# Nanobody design against a metal-dependent transcriptional regulator

A tyrosine flanked by acidic residues on a helix marks the binding site on this target, a metal-dependent transcriptional regulator from the Terrabacteria group. The binder is a 114-residue nanobody. All structures here are modelled, so every effect on binding is a prediction rather than a measurement.

Target sequence: MSKKIYESGEMYLETILRLKETQETVRFVDIVKETKKAKSTVSQALTELKTKSFLKEGPNGELLLTKKGRKVAEDIYEKHCILTEFFIKLGVDPRIAEEDSCKFEHDISEETFQAIKKALEKGEPL

Starting nanobody: QVQLVESGGGLVQAEGSLRLSCLVSGDYGGLNVMGWYRQAPGKQREFVARIITTTDANYADSVRGRFTISKDNSKKTLYLQMGSLQPEDTAVYYCRLFNGGIYWGQGTQVTVSS

Folding the sequences together gives this model.
Amino acid sequence: MSKKIYESGEMYLETILRLKETQETVRFVDIVKETKKAKSTVSQALTELKTKSFLKEGPNGELLLTKKGRKVAEDIYEKHCILTEFFIKLGVDPRIAEEDSCKFEHDISEETFQAIKKALEKGEPL
Amino acid sequence: QVQLVESGGGLVQAEGSLRLSCLVSGDYGGLNVMGWYRQAPGKQREFVARIITTTDANYADSVRGRFTISKDNSKKTLYLQMGSLQPEDTAVYYCRLFNGGIYWGQGTQVTVSS
């Protein structure tokens, strides 16, 4: 059985990571609020992530990323942020840039991503 | 309204060290990529380092191994520990926050004498 997850699972892991950057504890209700998905949809997704060892539940219902889950979340979050900045530097409206980043962050090849990241670090306009 | 205030710049001898701080105030929730940029006289502002999470940071080649970026989320403070400083590190250092928008501090001068 594959332990890989789909794009929607990556979204939930990223959401947990992002919320942990600004709050001490992340619980089921925080995920429902942030994603605006139905409670049943969120519950099913989080259960699957726990079953596949990307996520675990700690004291008082706290959602905790495993090492595997955190790696996936960090990879997606970095791509989201870097791609959004890149699109803005190309002249794309910030709201559209973030929306388009969400479309690309799960599928962009590592080679292309690293090239974009290098371009931003050198401060070269496109 | 987000505001960034740098501190810790100054005059230092070559091979010396400095620690820059950037205090973030205001409500900036959500995505937060913080970093340091620098601008020497007559040059473009250039990337120095960014931190995405407390364990995920990137560095420009020219500073890798000498500078360390870190952040303390509870104090809303970004740090840049600069070691083995050389005259070519002389610049105004800017704190930057990316959170859907781009926010800059006013900068702090670092001067490295030979």
């Amino acid at each position: 059985m594959s332990k890989k997850i789909y794009e929607s699972g990556e979204m939930y892991l990223e959401t947990i990571l992002r919320l942990k950057e600004t709050q001490e504890t992340v619980r089921f209700v925080d995920i429902v609020k942030e994603t605006k998905k139905a409670k049943s949809t969120v519950s099913q997704a989080l259960t699957e992530l726990k079953t596949k060892s990307f996520l675990k539940e700690g004291p008082n219902g706290e959602l905790l990323l495993t090492k595997k889950g955190r790696k996936v979340a960090e990879d997606i979050y970095e791509k989201h942020c870097i791609l959004t900045e890149f699109f803005i530097k190309l002249g794309v409206d910030p709201r559209i840039a973030e929306e388009d980043s969400c479309k690309f962050e799960h599928d962009i090849s590592e080679e292309t991503f690293q090239a974009i990241k290098k371009a931003l670090e050198k401060g070269e306009p496109l | 309204q987000v505001q960034l205030v740098e501190s810790g710049g100054g005059l230092v001898q070559a091979e010396g060290s400095l620690r820059l701080s950037c205090l973030v105030s205001g409500d900036y929730g959500g995505l937060n990529v913080m970093g340091w940029y620098r601008q020497a006289p007559g040059k473009q502002r250039e990337f120095v380092a960014r931190i995405i999470t407390t364990t995920d940071a990137n560095y420009a080649d020219s500073v890798r191994g000498r500078f360390t970026i870190s952040k303390d989320n509870s104090k809303k403070t970004l740090y840049l520990q600069m070691g083995s400083l050389q005259p070519e590190d002389t610049a105004v250092y800017y704190c930057r926050l990316f959170n859907g928008g781009i926010y800059w501090g006013q900068g702090t001068q670092v001067t490295v004498s030979s």

Numbering is sequential along each chain and follows no antibody scheme. At the start, the binder's Leu31, Ile52 and Thr53 gather around that tyrosine, Tyr77, while its Arg50, Lys71 and Arg96 pair with target glutamates. Each trial makes one or more swaps in the best design so far and is judged against it.

Trial 1. G30L in CDR1 comes with A57T in CDR2. Gly30 only grazes the target's Thr22, and Ala57 has no lasting contact. Predicted affinity falls, and the starting design stays. The model cannot place this variant reliably, so there are no contacts to explain the loss or assign it to either swap.

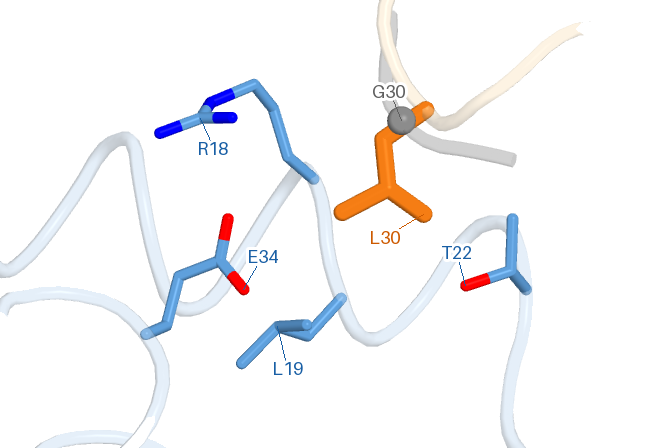
G30L near the target's Arg18, Leu19, Thr22 and Glu34, with the old side chain gray, the new one orange and target residues blue. Only one of the repeated predictions is pictured each time, with dashes for its possible hydrogen bonds; only those that persist from model to model count as bonds in the text.

Trial 2. D56K reverses the charge of a CDR2 aspartate that sits close to the target's Glu78. Predicted affinity rises, and the swap is kept. Lys56 lies against the target's Glu74 and Glu78 and forms a salt bridge with the latter. The binder's Asn58 also gains a hydrogen bond to Glu78, and its Thr53 reaches the target's Leu17. The likely reason is that repulsion at an acidic patch has become attraction.

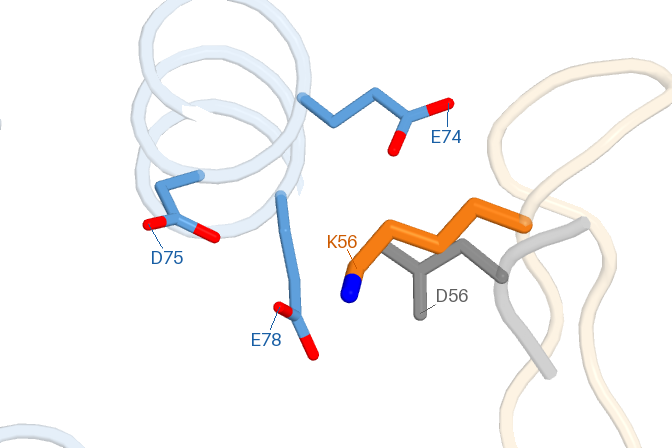
D56K beside the target's Glu74, Asp75 and Glu78.

Trial 3. T54E and K56S both alter CDR2, where Thr54 brushes the target's Glu21 and Lys56 bridges to its Glu78. Predicted affinity falls sharply, and neither swap is kept. No dependable pose emerges. Removing a positive charge and adding a negative one plausibly suits this acidic surface poorly, though the two effects cannot be separated.

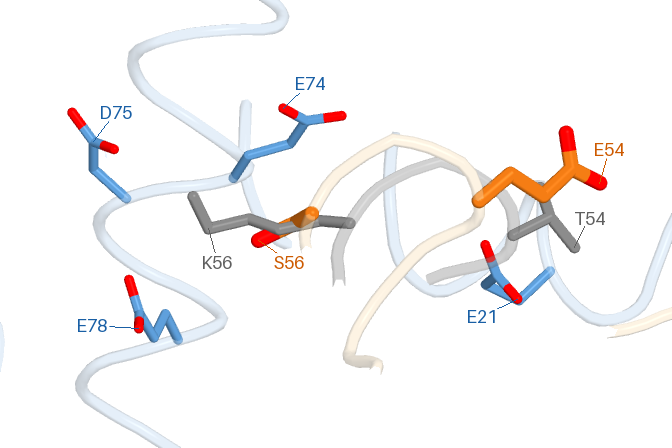
K56S and T54E with the target's Glu21, Glu74, Asp75 and Glu78.

Trial 4. L31F in CDR1 is paired with T54V in CDR2. Leu31 rests on the target's Tyr77 and His80, while Thr54 skims its Glu21. The result is a rise in predicted affinity, and both swaps carry forward. Phe31 keeps the leucine's partners and adds the target's Cys81, Thr84 and Glu98, and Val54 makes a backbone hydrogen bond to Glu21. The broad ring probably covers this surface more fully, but this trial alone cannot divide the credit.

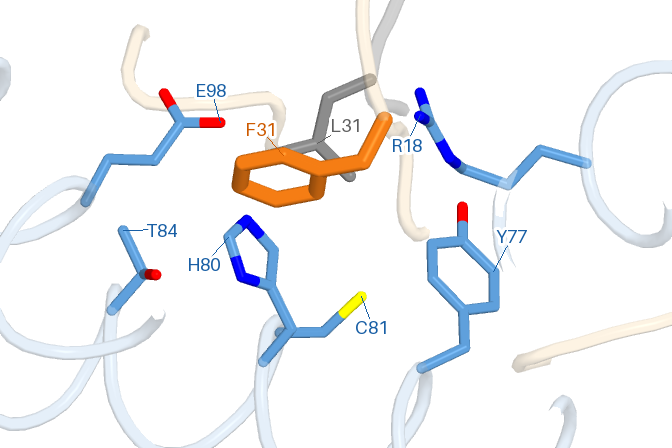
L31F among the target's Tyr77, His80, Cys81, Thr84 and Glu98.

Trial 5. G30F puts a ring on the CDR1 glycine, which now lightly touches the target's Arg18. Predicted affinity falls, so the glycine stays. Phe30 meets the target's Thr22, but the binder's Phe31 loses the target's Thr84, and its Lys56 no longer packs against Glu78. Bulk here, or the loss of glycine's backbone freedom, may disturb more useful contacts.

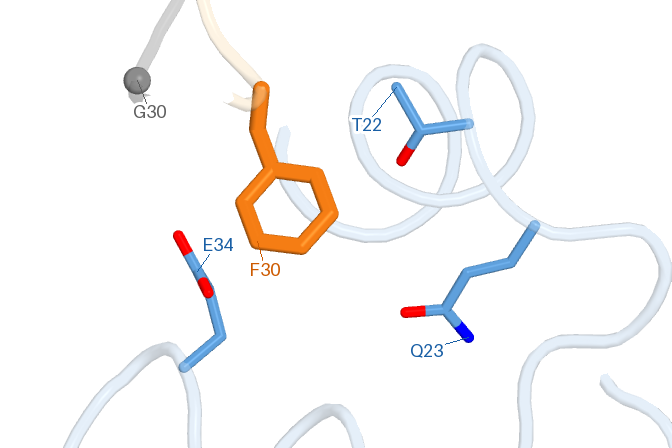
G30F near the target's Thr22, Gln23 and Glu34, with the old binder laid onto the new pose.

Trial 6. G30L and N32S change both neighbours of Phe31 in CDR1. Gly30 grazes the target's Arg18, and Asn32 has a backbone hydrogen bond to its Tyr77. With this pair predicted affinity falls, and both are dropped. Leu30 settles against the target's Arg18, Leu19 and Glu34, while Ser32 hardly reaches Tyr77. The binder shifts, gaining contacts elsewhere but pulling Phe31 off the target's His80, Cys81 and Thr84. The new contacts apparently do not repay that loss.

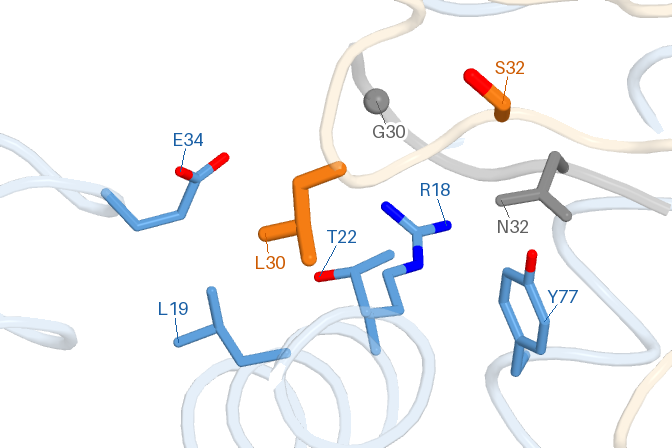
G30L and N32S with the target's Arg18, Leu19, Thr22, Glu34 and Tyr77.

Trial 7. T55I in CDR2 accompanies I102A in CDR3. Thr55 hydrogen-bonds to the target's Glu74, and Ile102 leans on its terminal Leu126. A large fall in predicted affinity follows, and the pair is discarded. Ile55, lacking a hydroxyl, only brushes the target's Arg70 and Glu74, and Ala102 holds no stable contact. The bond from the binder's Asn32 to Tyr77 also goes. Each swap removes an interaction, so both may contribute.

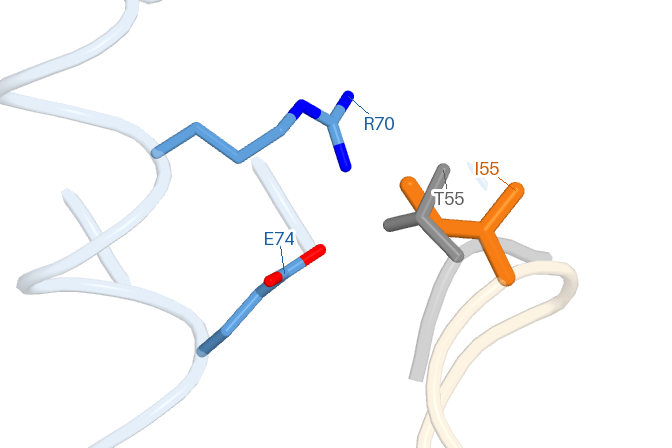
T55I beside the target's Arg70 and Glu74.

Trial 8. I52H and T53N replace adjacent CDR2 residues. Ile52 lies on the target's Tyr77 and Glu78, and Thr53 on its Leu17, Glu21 and Tyr77. Predicted affinity falls steeply, leaving the best design so far unchanged. The pose is too uncertain to read. One possibility is that more polar side chains fit around Tyr77 less well than the compact, branched originals.

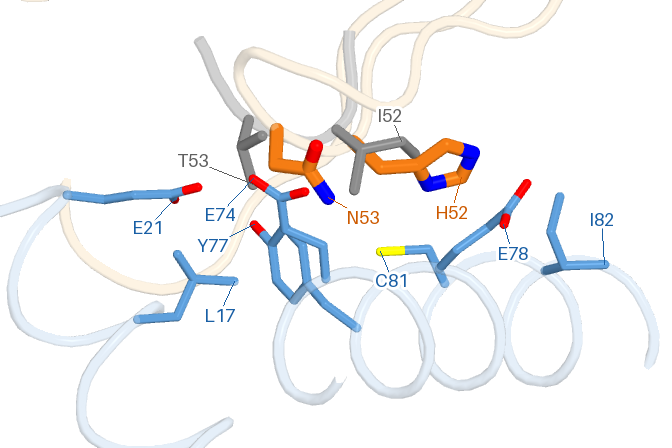
T53N and I52H with target residues including Leu17, Glu21, Tyr77 and Glu78.

Trial 9. G29S in CDR1 comes with K56R in CDR2. Gly29 has no regular partner, while Lys56 at this stage packs against the target's Glu74 and Glu78 and bridges to Asp75 and Glu78. Predicted affinity rises, and both swaps are kept. Ser29 also has no regular partner, whereas Arg56 forms salt bridges with Glu74, Asp75 and Glu78. The contacts suggest that arginine's wide charged group spans the acidic cluster better, though an indirect effect of Ser29 remains possible.

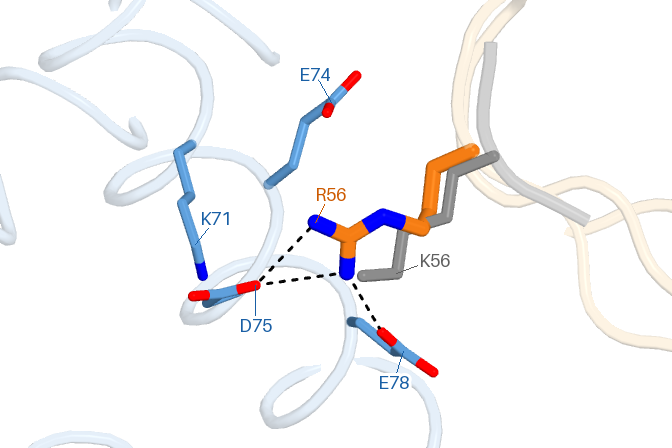
K56R with the target's Lys71, Glu74, Asp75 and Glu78.

Trial 10. G30L in CDR1 and G101K in CDR3 replace glycines that have no steady hold on the target in the best design so far. Predicted affinity falls a long way, and both glycines stay. Leu30 touches the target's Thr22, and Lys101 finds no partner. The binder's Phe31 loses the target's Thr84, and its framework residues Tyr37 and Arg45 leave the target's Pro125. The added side chains may change how the loops seat the binder.

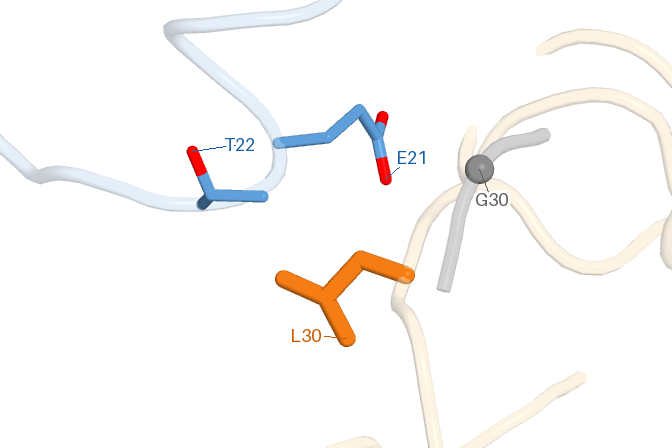
G30L near the target's Glu21 and Thr22, with the old binder laid onto the new pose.

Trial 11. N58S shortens a CDR2 residue that hydrogen-bonds to the target's Glu78 and rests against its Lys117. Here predicted affinity falls, and Asn58 is retained. Ser58 makes only glancing contact with the target's Lys117 and Glu121, and the binder's Arg50 now sits near the like-charged Lys117. Serine is probably too short to keep the bond to Glu78.

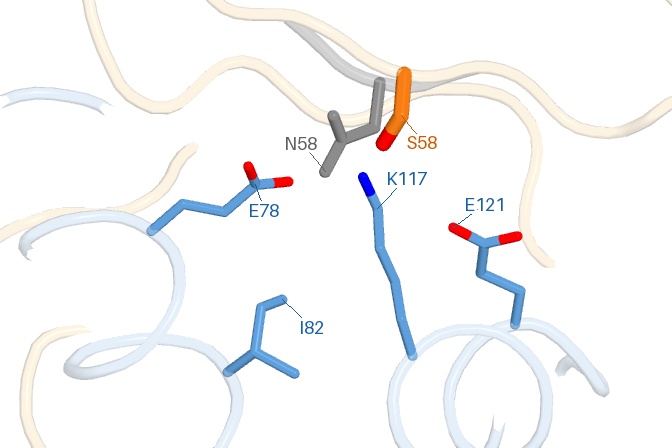
N58S with the target's Glu78, Ile82, Lys117 and Glu121.

Trial 12. F31L restores the original CDR1 leucine in place of the ring that covers the target's Tyr77, His80, Cys81, Thr84 and Glu98. Predicted affinity falls, so Phe31 stays. Leu31 misses Thr84 and Glu98, and some binder contacts with the target's Pro125 and Leu126 lapse. This lone swap shows that the predictions prefer phenylalanine here, most likely for its wider reach.

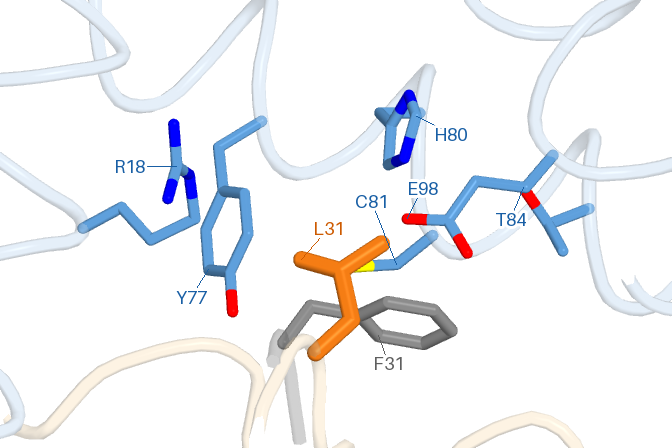
F31L among the target's Tyr77, His80, Cys81, Thr84 and Glu98.

Trial 13. F31L is now joined by R56K, changing both the ring beside the target's Tyr77 and the arginine that bridges its Glu74, Asp75 and Glu78. The fall in predicted affinity is large, and neither swap is kept. Leu31 loses the target's Glu98. Lys56 loses the bridge to Glu74 and lies near the target's positively charged Lys71. Since F31L alone costs less, arginine appears to matter in its own right.

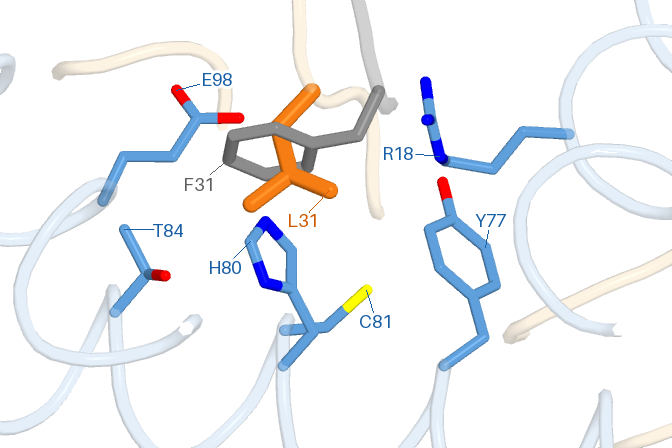
F31L with target residues including Arg18, Tyr77, His80 and Glu98.

Trial 14. F31L is combined with I52T in CDR2. Both old residues lie against the target's Tyr77, and Ile52 also meets its Glu78. Predicted affinity falls sharply, and the pair is set aside. Leu31 gives up the target's Thr84 and Glu98, while Thr52 keeps Tyr77 and trades Glu78 for Cys81. The loss exceeds that of F31L alone, suggesting that position 52 benefits from isoleucine's larger nonpolar surface.

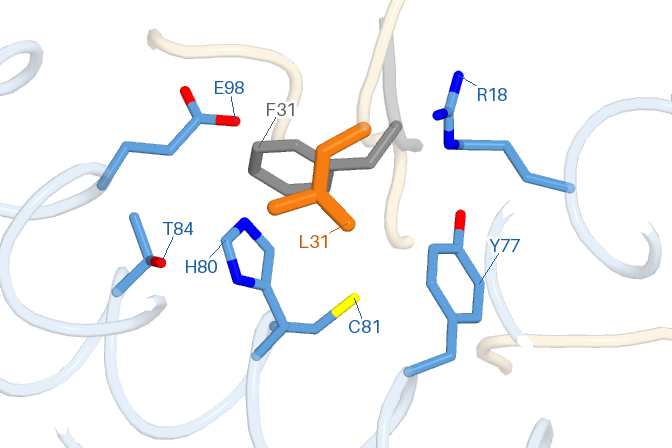
F31L beside the target's Tyr77, His80, Cys81, Thr84 and Glu98.

Trial 15. R96E reverses the charge of the CDR3 arginine that pairs with the target's Glu85. Predicted affinity falls, and Arg96 remains. Glu96 finds a salt bridge with the target's Lys89 but stays close to Glu85, and the binder's Tyr37, Arg45 and Trp104 come off the target's Pro125. Repulsion and lost packing seem to outweigh the new bridge.

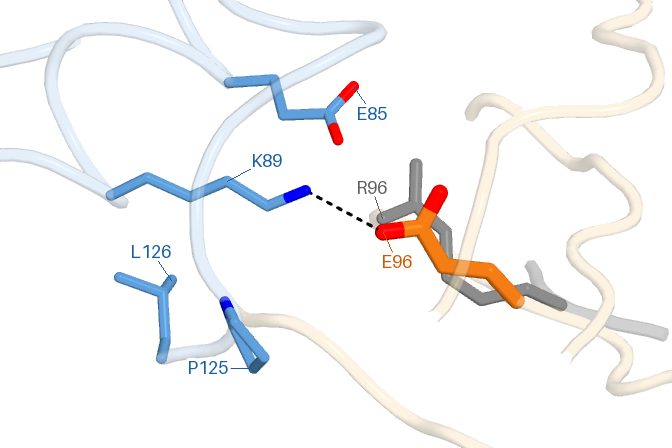
R96E with the target's Glu85, Lys89, Pro125 and Leu126.

Trial 16. N32D puts a charge on the CDR1 residue that has a backbone hydrogen bond to the target's Tyr77. The outcome is a fall in predicted affinity, and the swap is dropped. Asp32 keeps no stable contact. The neighbouring Phe31 gains a backbone bond to Tyr77 and touches the target's Thr22, but stops packing against Tyr77, His80 and Thr84. Asn32 may therefore help position the ring, which would also fit trial 6.

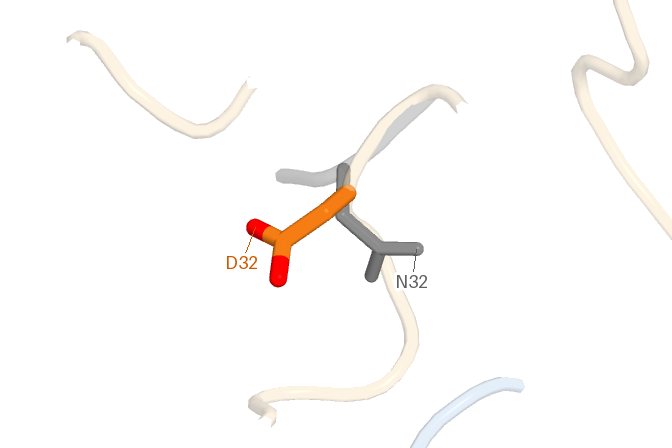
Close-up of N32D, with no target residue near enough to be drawn.

Trial 17. R56K and N58S alter CDR2 residues that both engage the target's Glu78. Arg56 also bridges to its Glu74 and Asp75, and Asn58 touches its Lys117. Predicted affinity falls steeply, and neither swap carries forward. Lys56 lacks the Glu74 bridge and sits near the target's Lys71, while Ser58 loses the Glu78 bond. The drop is greater than for N58S alone, again pointing to arginine as the better fit at 56.

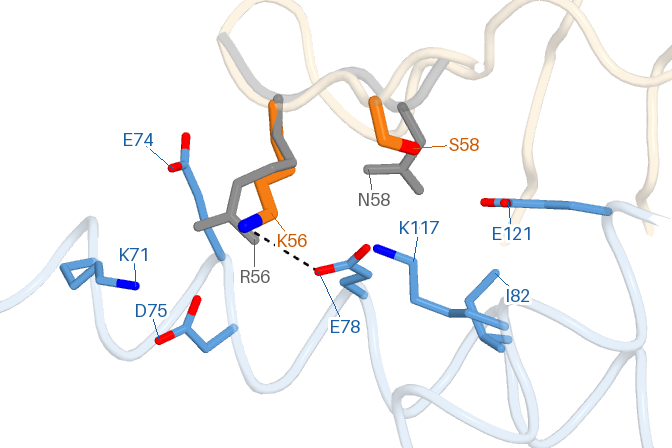
R56K and N58S with target residues including Lys71, Glu74, Asp75, Glu78 and Lys117.

Trial 18. F31Y adds a hydroxyl to the CDR1 ring lying across the target's Tyr77, His80, Cys81, Thr84 and Glu98. Predicted affinity falls by a wide margin, and Phe31 stays. Tyr31 hydrogen-bonds to the target's Glu14 and Arg18 but leaves Cys81 and Thr84. The hydroxyl's need for polar partners probably draws the ring out of its seat.

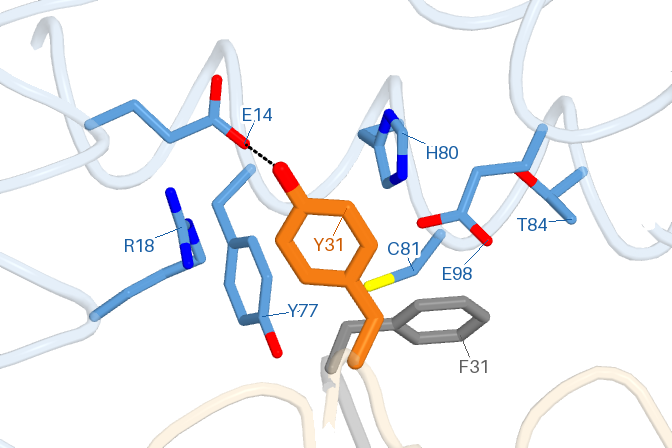
F31Y with target residues including Glu14, Arg18, Tyr77, Cys81 and Thr84.

The best design overall comes from trial 9. It carries G29S, L31F, T54V and D56R, its predicted affinity is far above that of the start, and its interface is modelled with confidence.

Final nanobody: QVQLVESGGGLVQAEGSLRLSCLVSGDYSGFNVMGWYRQAPGKQREFVARIITVTRANYADSVRGRFTISKDNSKKTLYLQMGSLQPEDTAVYYCRLFNGGIYWGQGTQVTVSS

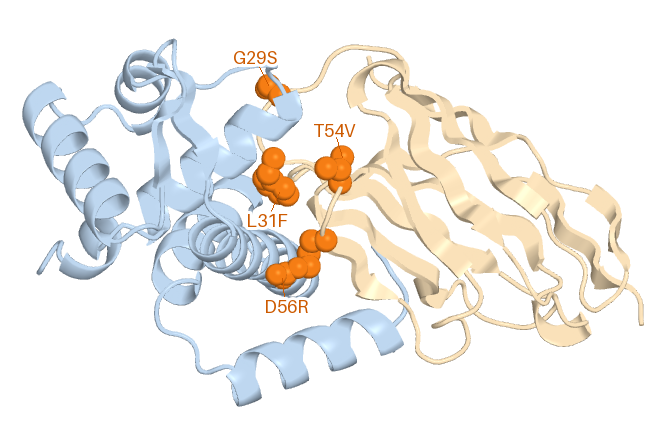
The whole final complex, with the target pale blue, the binder pale orange and side chains that differ from the start as orange spheres.

Against this target, the predictions favor a nonpolar ring beside Tyr77 and a positive charge facing Glu74, Asp75 and Glu78. At binder position 31, phenylalanine does better than leucine and much better than tyrosine. At position 56, lysine beats aspartate, and arginine appears better still. Ser29 and Val54 are never tested alone, so their value is unknown.

Around these anchors, the predictions favor keeping the binder's nonpolar Ile52 against Tyr77, its hydrogen-bonding Asn32 and Asn58, and its Arg96 opposite the target's Glu85. Support for its Thr53, Thr55 and Ile102 comes only from paired swaps. The changes to avoid are bulk in place of Gly30, acidic side chains facing the target's glutamates, and swaps that gain peripheral contacts while unseating Phe31.